An arginine projects from a helix of the YgiT-type zinc finger protein, flanked by aliphatic side chains and histidines, with a β-strand running nearby. Together, helix and strand formed the site for a 66-residue minibinder. The structures and outcomes described here were computed with a structural model and, however plausible, have not been verified by experiment.

Target sequence: MQRKRKNMMDTCIWCKNSKLRDGETDIEVNIAGEVVIFPGIKCKICPECGEKYYDADSEQQKHIDEITHRLHTHYKSLHLRRKLSRSGDSLLLRIPRDVEREYGLNENIEVEISAYDKKKIIIEVV

Starting binder: PPKFNYDSENGIITYPDELAPILERAMEDLGIKMLNYTKSGLAMFEPEDAEKIAEYFRQNGYADEQ

Predicted structure:
Amino acid sequence: MQRKRKNMMDTCIWCKNSKLRDGETDIEVNIAGEVVIFPGIKCKICPECGEKYYDADSEQQKHIDEITHRLHTHYKSLHLRRKLSRSGDSLLLRIPRDVEREYGLNENIEVEISAYDKKKIIIEVV
Amino acid sequence: PPKFNYDSENGIITYPDELAPILERAMEDLGIKMLNYTKSGLAMFEPEDAEKIAEYFRQNGYADEQ
């Protein structure tokens, strides 16, 4: 009696008869308006057309998601680090473009400013 | 002299183009690989590794931006 095994075959969706091969590639992710490159990401590659396939449930994907969160945290902390500038008698804090885009800020947006201690000023979108 | 920025919580080093060769040398000498990077001069490492890279910069006379 011959045993049949279901192969967990990764076949190219486009080429249909091409078996995917293991590979690595660099991927680009847009994070806070910046192109971030993750090198050496494991994937399956079609040798016929070059299409790349990633396992969304892998430990690698979970790690990428965690790193992406850390990058968002970093960009928030960097964009809050600015020298005040002066325009006439007023001090100005320039909102970084990435923060402007992420929060949908424009001149019609109202914010609430509060002081937490002598070193922290909190700006909340209303 | 050029300076770098170090976010210790997230393991991120940001650097001007002039420091890219120093970063590459640090990575080679320490056997450390980036997790990700940008073309604008950001490199991310495991937090422990990022500390080693930052110390390498300091030992080579480059100051951290505050």
């Amino acid at each position: 009696m011959q045993r049949k095994r279901k192969n967990m075959m990764d076949t190219c969706i486009w080429c249909k008869n091409s078996k995917l091969r293991d590979g690595e590639t660099d991927i680009e992710v847009n994070i806070a308006g910046e192109v971030v490159i993750f090198p050496g990401i494991k994937c399956k590659i079609c040798p016929e057309c070059g299409e790349k396939y990633y396992d969304a449930d892998s430990e690698q994907q979970k790690h990428i998601d965690e790193i992406t969160h850390r990058l968002h945290t970093h960009y928030k902390s960097l964009h809050l680090r600015r020298k005040l500038s002066r325009s006439g008698d007023s001090l100005l804090l320039r909102i970084p473009r990435d923060v402007e885009r992420e929060y949908g800020l424009n001149e019609n947006i109202e914010v609430e400013i509060s002081a937490y201690d002598k070193k922290k000023i909190i700006i909340e979108v209303v | 002299p050029p300076k770098f920025n170090y976010d210790s919580e997230n393991g991120i080093i940001t650097y001007p183009d002039e420091l890219a060769p120093i970063l590459e040398r640090a990575m080679e000498d320490l056997g450390i690989k980036m997790l990700n990077y940008t073309k604008s001069g950001l490199a991310m490492f495991e937090p422990e590794d990022a500390e080693k890279i930052a110390e390498y910069f300091r030992q080579n006379g480059y100051a951290d931006e505050q």

That arginine, target R70, was hydrogen-bonded to the backbone of binder residues N10 and F45. Binder D7, I12, L35, L42 and M44 also met the target helix, while binder residues 36 to 40 followed the target strand. Each variant was compared with the parent sequence, meaning the best design up to that point, and all substitutions were in the binder.

The first variant was T14S/Y37F. T14 had only grazed target H74, whereas Y37 had formed a main-chain hydrogen bond with target I37 and rested against I37 and P39. In the prediction, the T14S/Y37F change seemed to hurt. The model could not place the variant reliably, so there were no new contacts to explain the loss, and this variant alone could not assign it to either substitution. The parent sequence was kept.

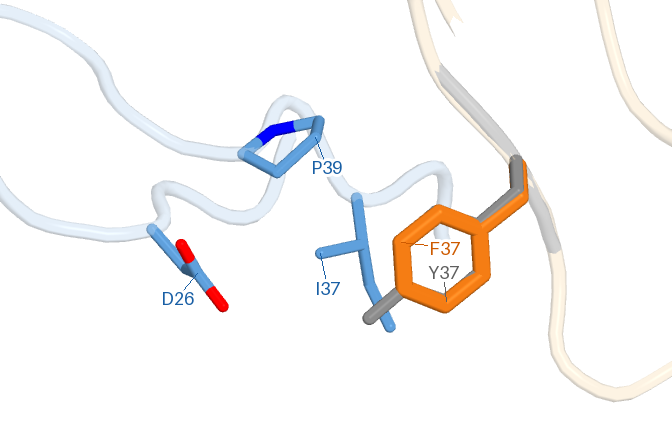
Y37F beside target D26, I37 and P39, with the old side chain in gray, the new one in orange and target residues in blue. In every panel, a dashed line is a polar contact in that particular model; the discussion ignores those that don't recur across predictions.

M44Q altered a methionine on the binder's fourth strand that lay against I67, R70 and L71 of the target helix. Set against the parent sequence, the variant was predicted to bind far more weakly, and it was dropped. No dependable binding geometry emerged. Glutamine has nearly the reach of methionine, so it probably carried a polar amide in among the target's aliphatic side chains, where water stripped from it would be hard to replace with other partners.

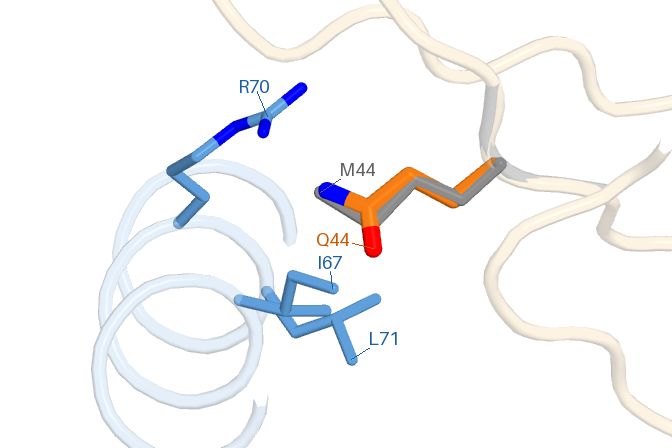
M44Q, with the variant laid onto the earlier design's pose, beside target I67, R70 and L71.

M44T replaced the same methionine, in contact with target I67, R70 and L71, with a short, branched residue. The computed outcome for engagement of the target was an improvement, and M44T entered the parent sequence. Threonine only brushed those residues, but binder I12 gained a contact with target L71. A compact side chain that favors β-structure may have let the helix settle against the neighboring sheet without deeply burying a polar group.

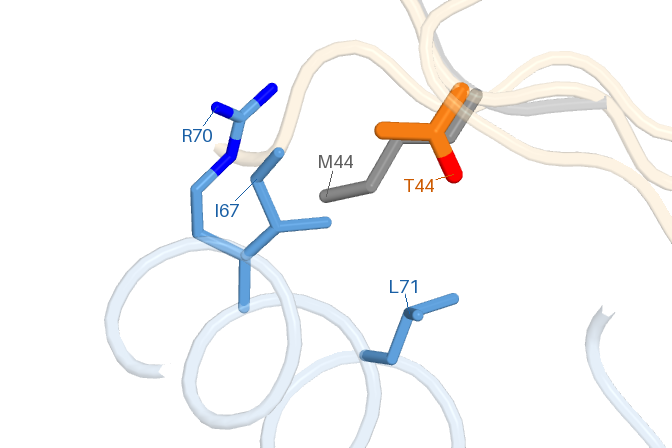
M44T facing target I67, R70 and L71.

K33P/P47L changed a loop lysine with no lasting target contact and a proline in the binder's second helix that skimmed target R70. The variant was expected to show stronger binding than the parent sequence, and both substitutions were carried forward. L47 now leaned on R70, and binder L35 reached target H63, while P33 stayed clear of the target. Leucine may have covered the arginine's aliphatic stem, and proline may have stiffened the loop leading to L35, but their contributions were not separated.

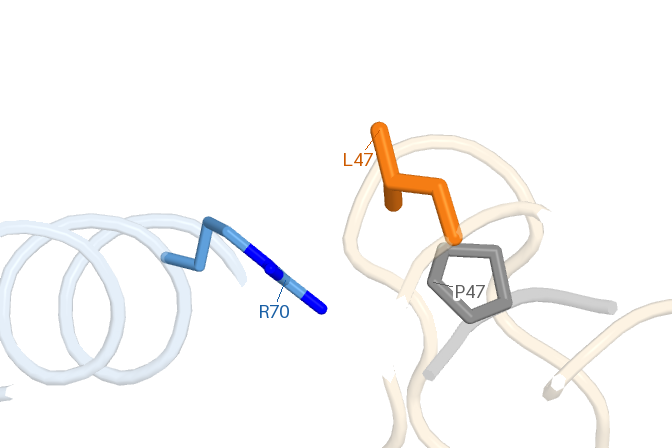
P47L next to target R70.

N10F/N36L exchanged two asparagines for hydrophobic residues. N10, in a loop, had touched target R70 and T73 besides making its backbone hydrogen bond, and N36, on the third strand, had lain against target V36 and F38. With N10F/N36L, the modelled affinity for the target fell sharply, and the pair was discarded. The variant had no convincing placement. Either larger side chain could have crowded a close-fitting part of the interface.

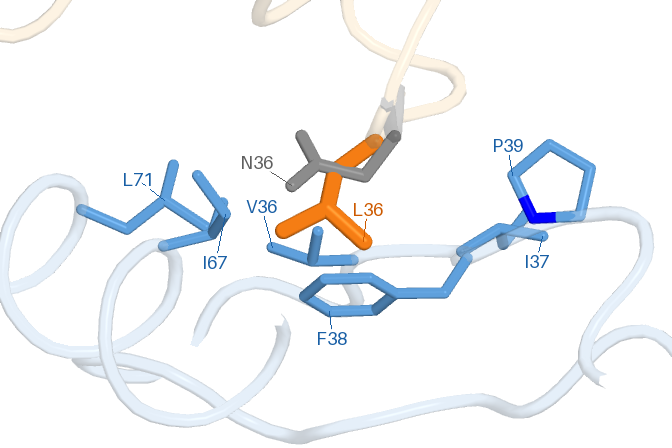
N36L, with the variant laid onto the earlier design's pose, near target V36, F38, I67 and L71.

D17K reversed a charge in the binder's first helix, at a position with no persistent target contact. For this binder, D17K was predicted to be roughly binding-neutral, and it was not retained. The lysine did not engage the target either, so the charge presumably lay too far away to matter.

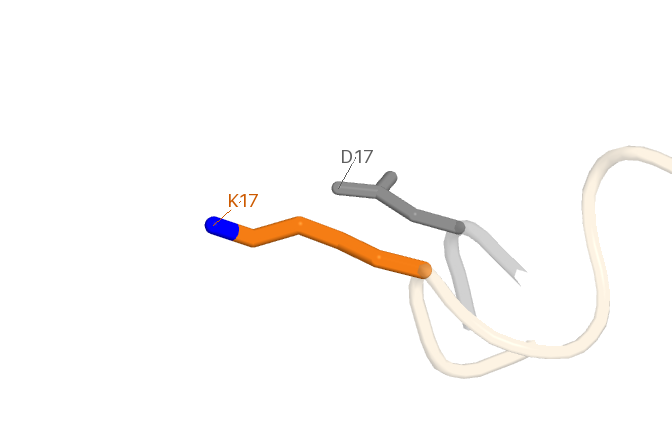
D17K, with no target residue close enough to be drawn.

T38Y placed an aromatic ring on the third strand, where threonine had fitted against target E34 and V36. The change seemed to hurt predicted binding badly, and threonine stayed. The model found no trustworthy arrangement of the complex. Paired strands hold their side chains close together, and tyrosine was probably too bulky for the space.

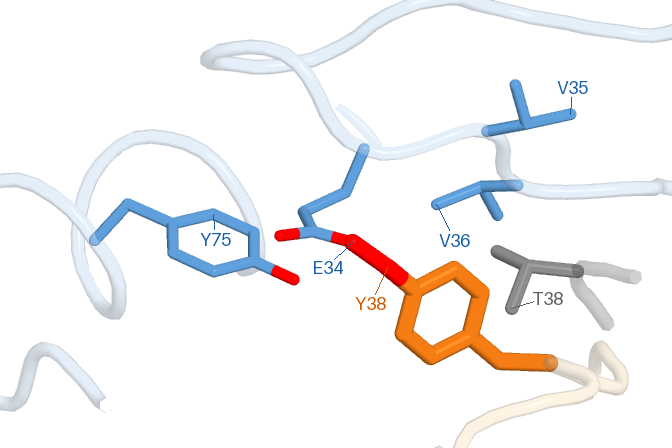
T38Y near target E34, V35, V36 and Y75.

N36P replaced the asparagine that rested on target V36 and F38. Compared with the parent sequence, the variant was computed to bind much more weakly and was set aside. It could not be positioned with any certainty. Proline lacks an amide hydrogen and restricts the backbone, so it likely distorted the strand immediately before the main-chain bond between binder Y37 and target I37.

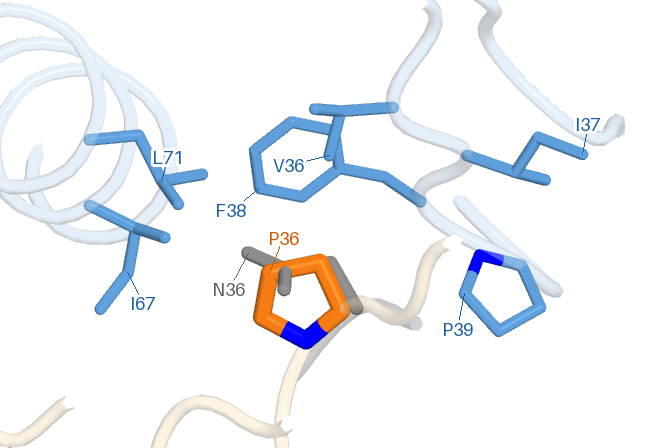
N36P near target V36, F38, I67 and L71.

G11A added a methyl group to a glycine on the second strand that made only glancing contact with target R70. The predicted outcome for engagement of the target was a loss, so glycine remained. Alanine touched R70 just as lightly, and binder L35 lost its contact with target H63. Glycine next to a turn often adopts backbone angles that strain other residues, and such strain may have shifted the binder on the helix.

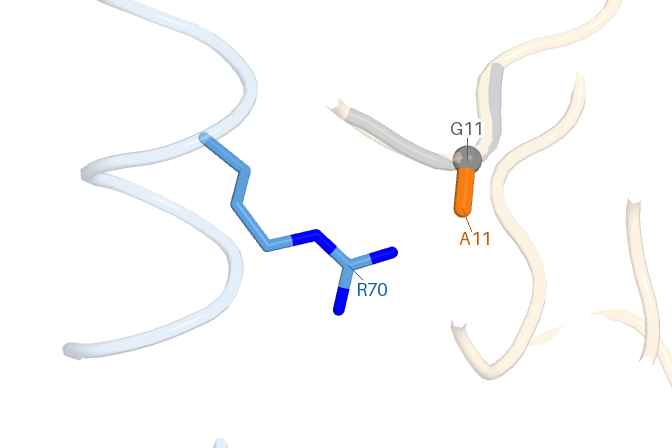
G11A, with the old binder laid onto the new pose, beside target R70.

N10A/F45Y altered the loop residues whose backbones were hydrogen-bonded to target R70; N10 also nestled against R70 and T73. The variant was expected to show far weaker binding than the parent sequence and was not kept. The backbone bonds survived, and binder D7 packed more closely on target H74, but A10 lacked the asparagine's other contacts with R70 and T73. That lost fit was a plausible cause, although a penalty from the new hydroxyl on Y45 could not be excluded.

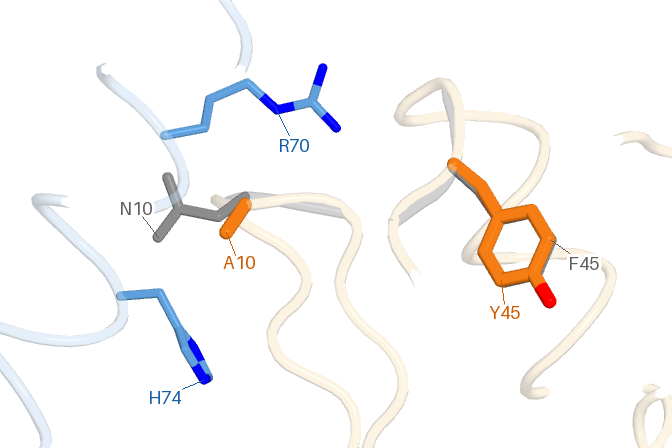
N10A/F45Y, with the old binder laid onto the new pose, beside target R70 and H74.

T38D introduced a carboxylate where threonine had met target E34 and V36. With T38D, the predicted affinity fell steeply, and the parent sequence stood. No reliable complex was obtained. Aspartate is about the size of threonine, so repulsion from E34, perhaps compounded by aspartate's poor fit to β-strands, was a likelier cause than crowding.

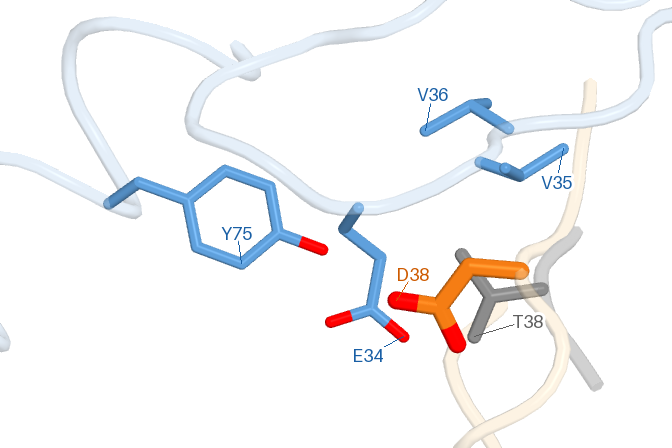
T38D, with the variant laid onto the earlier design's pose, near target E34, V35, V36 and Y75.

D7A removed a carboxylate on the first strand that was hydrogen-bonded to target H74. For this binder, D7A greatly hindered modelled binding and was rejected. A7 lay instead against target R101, outside the original site. Binder N10 parted from target T73, and target R70 lost both its bond to F45 and its contact with L47. The spread of these changes suggested that the aspartate had helped to hold the binder in register along the helix.

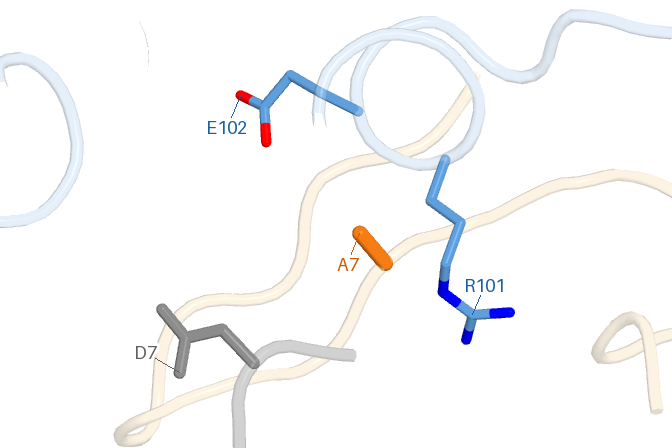
D7A, with the old binder laid onto the new pose, near target R101 and E102.

D7E lengthened the same partner of target H74 by one methylene while preserving its charge. In the model, the change seemed to hurt severely, and aspartate was kept. Glutamate still bonded to H74 and pressed against it, and binder L42 gained contacts with target L71 and H74. However, binder N10 left target T73, and binder S40 lost its hydrogen bond to target E34. Accommodating the longer side chain apparently displaced other parts of the interface, so reach probably mattered along with charge.

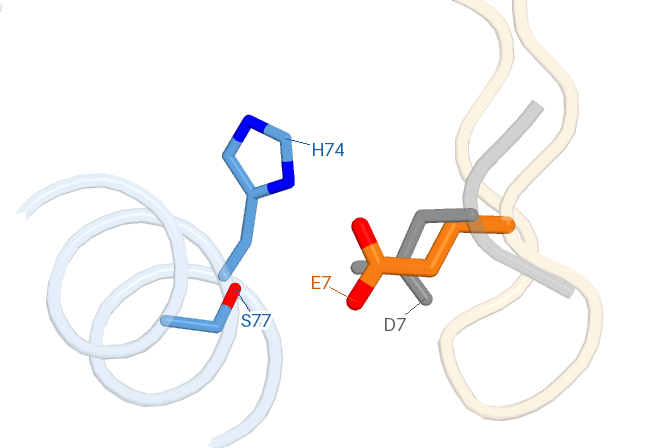
D7E beside target H74 and S77.

T38S removed a methyl group from the threonine adjoining target E34 and V36. The variant and the parent sequence were predicted to bind about equally, and the parent was left unchanged. Serine stayed against E34 and formed a hydrogen bond to it but gave up V36, while binder L42 picked up target L71. These gains and losses may have cancelled, and a small, uncharged hydroxyl side chain appeared sufficient here.

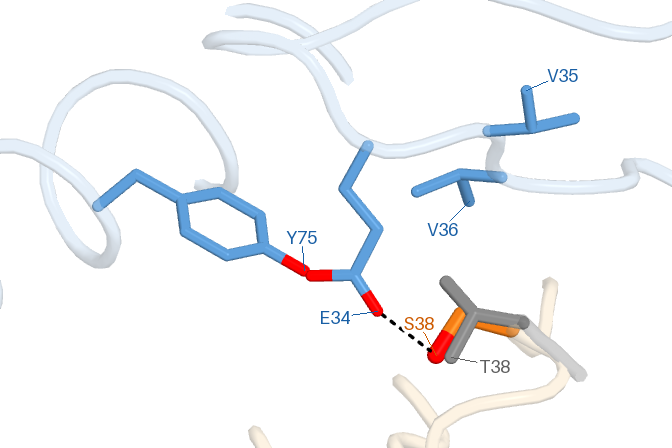
T38S near target E34, V35, V36 and Y75.

N36A shortened the asparagine lying against target V36 and F38. The computed outcome for engagement of the target was an improvement, and N36A joined the parent sequence. Alanine kept only the F38 contact, and binder L42 gained one with target L71. A methyl group probably suited this nonpolar spot because it avoided the cost of burying an amide while leaving the backbone free to form a regular strand, as proline would not.

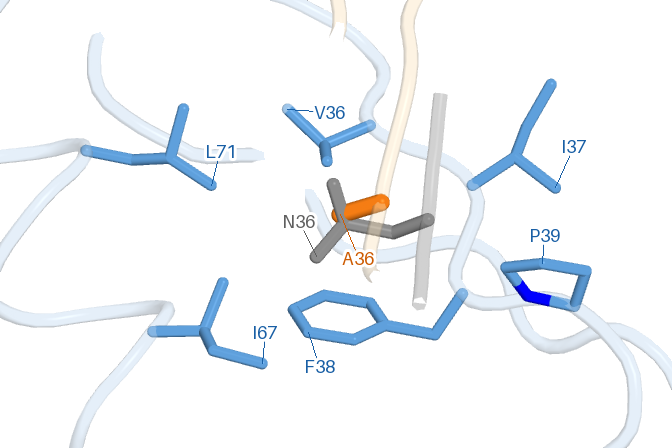
N36A near target V36, F38, I67 and L71.

Y37F, now made alone, removed the hydroxyl from the tyrosine that paired with target I37 and covered I37 and P39. The variant was expected to show binding on par with the parent sequence and was not adopted. Phenylalanine preserved the main-chain bond and the same packing, so the hydroxyl appeared dispensable. This cast suspicion on T14S in the earlier T14S/Y37F variant, although the surrounding sequence had since changed.

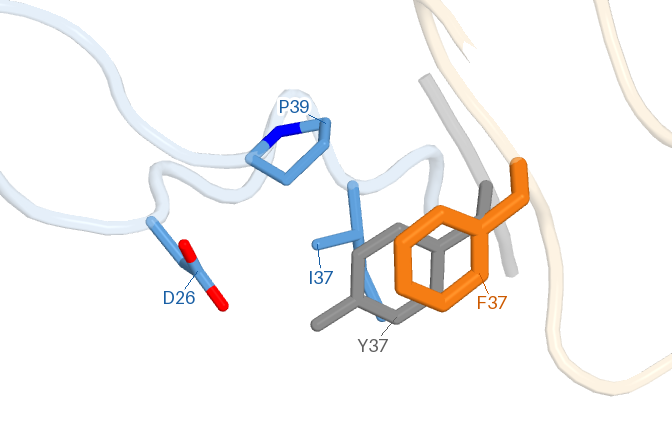
Y37F beside target D26, I37 and P39.

L47I exchanged the leucine resting on target R70 for its isomer. With L47I, the modelled affinity stayed about where it was, and leucine was retained. Isoleucine also lay against R70, which suggested that this contact was insensitive to where the aliphatic side chain branched.

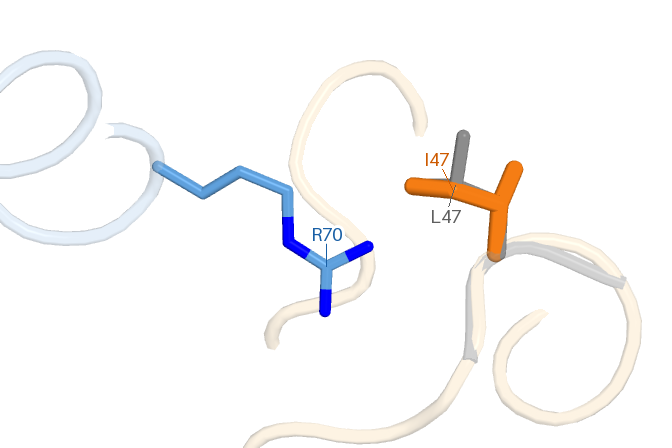
L47I next to target R70.

Y37E put an acidic side chain in place of the ring covering target I37 and P39. For this binder, Y37E was predicted to hinder binding, and tyrosine remained. The main-chain hydrogen bond persisted, but the packing against I37 and P39 disappeared, as did the contact between binder K39 and target I37. Strand pairing alone apparently did not make up for leaving this hydrophobic patch uncovered.

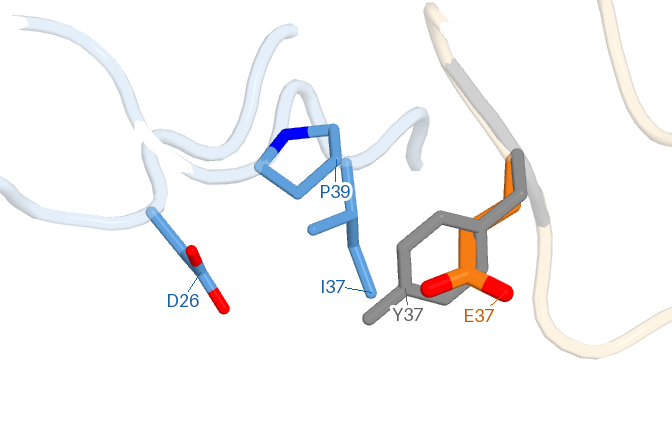
Y37E beside target D26, I37 and P39.

The best design overall was K33P/N36A/M44T/P47L. It was predicted to bind far better than the starting binder, with a confidently modelled interface that also included a hydrogen bond between binder E46 and target H63.

Final binder: PPKFNYDSENGIITYPDELAPILERAMEDLGIPMLAYTKSGLATFELEDAEKIAEYFRQNGYADEQ

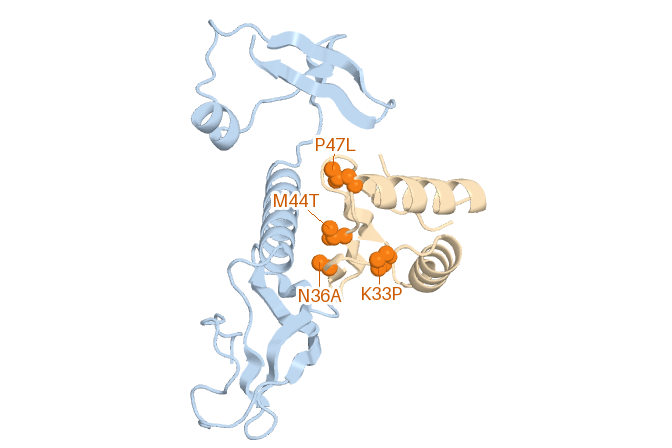
The whole final complex, with the target in pale blue, the binder in pale orange and the side chains that differ from the start as orange spheres.

Along the target helix, the predictions favored precisely placed polar contacts around a compact hydrophobic center. Target H74 was best served by aspartate at binder position 7, where neither alanine nor glutamate would do. Target R70 was held by the backbone of binder F45 and flanked by N10 and by leucine or isoleucine at 47. Glycine was preferred to alanine at 11, and N10 seemed worth preserving, although it was only changed alongside other residues. Binder I12, L35 and L42 covered target H63, I67, L71, H74 and Y75 between them, and at position 44 short threonine was favored over methionine and strongly over glutamine.

Along the target strand, the predictions favored main-chain pairing with I37, supported by alanine at binder position 36, an aromatic ring at 37 and a small hydroxyl side chain at 38. The features to avoid were proline within this binder strand, bulk or negative charge opposite target E34, and an acidic side chain over target I37 and P39.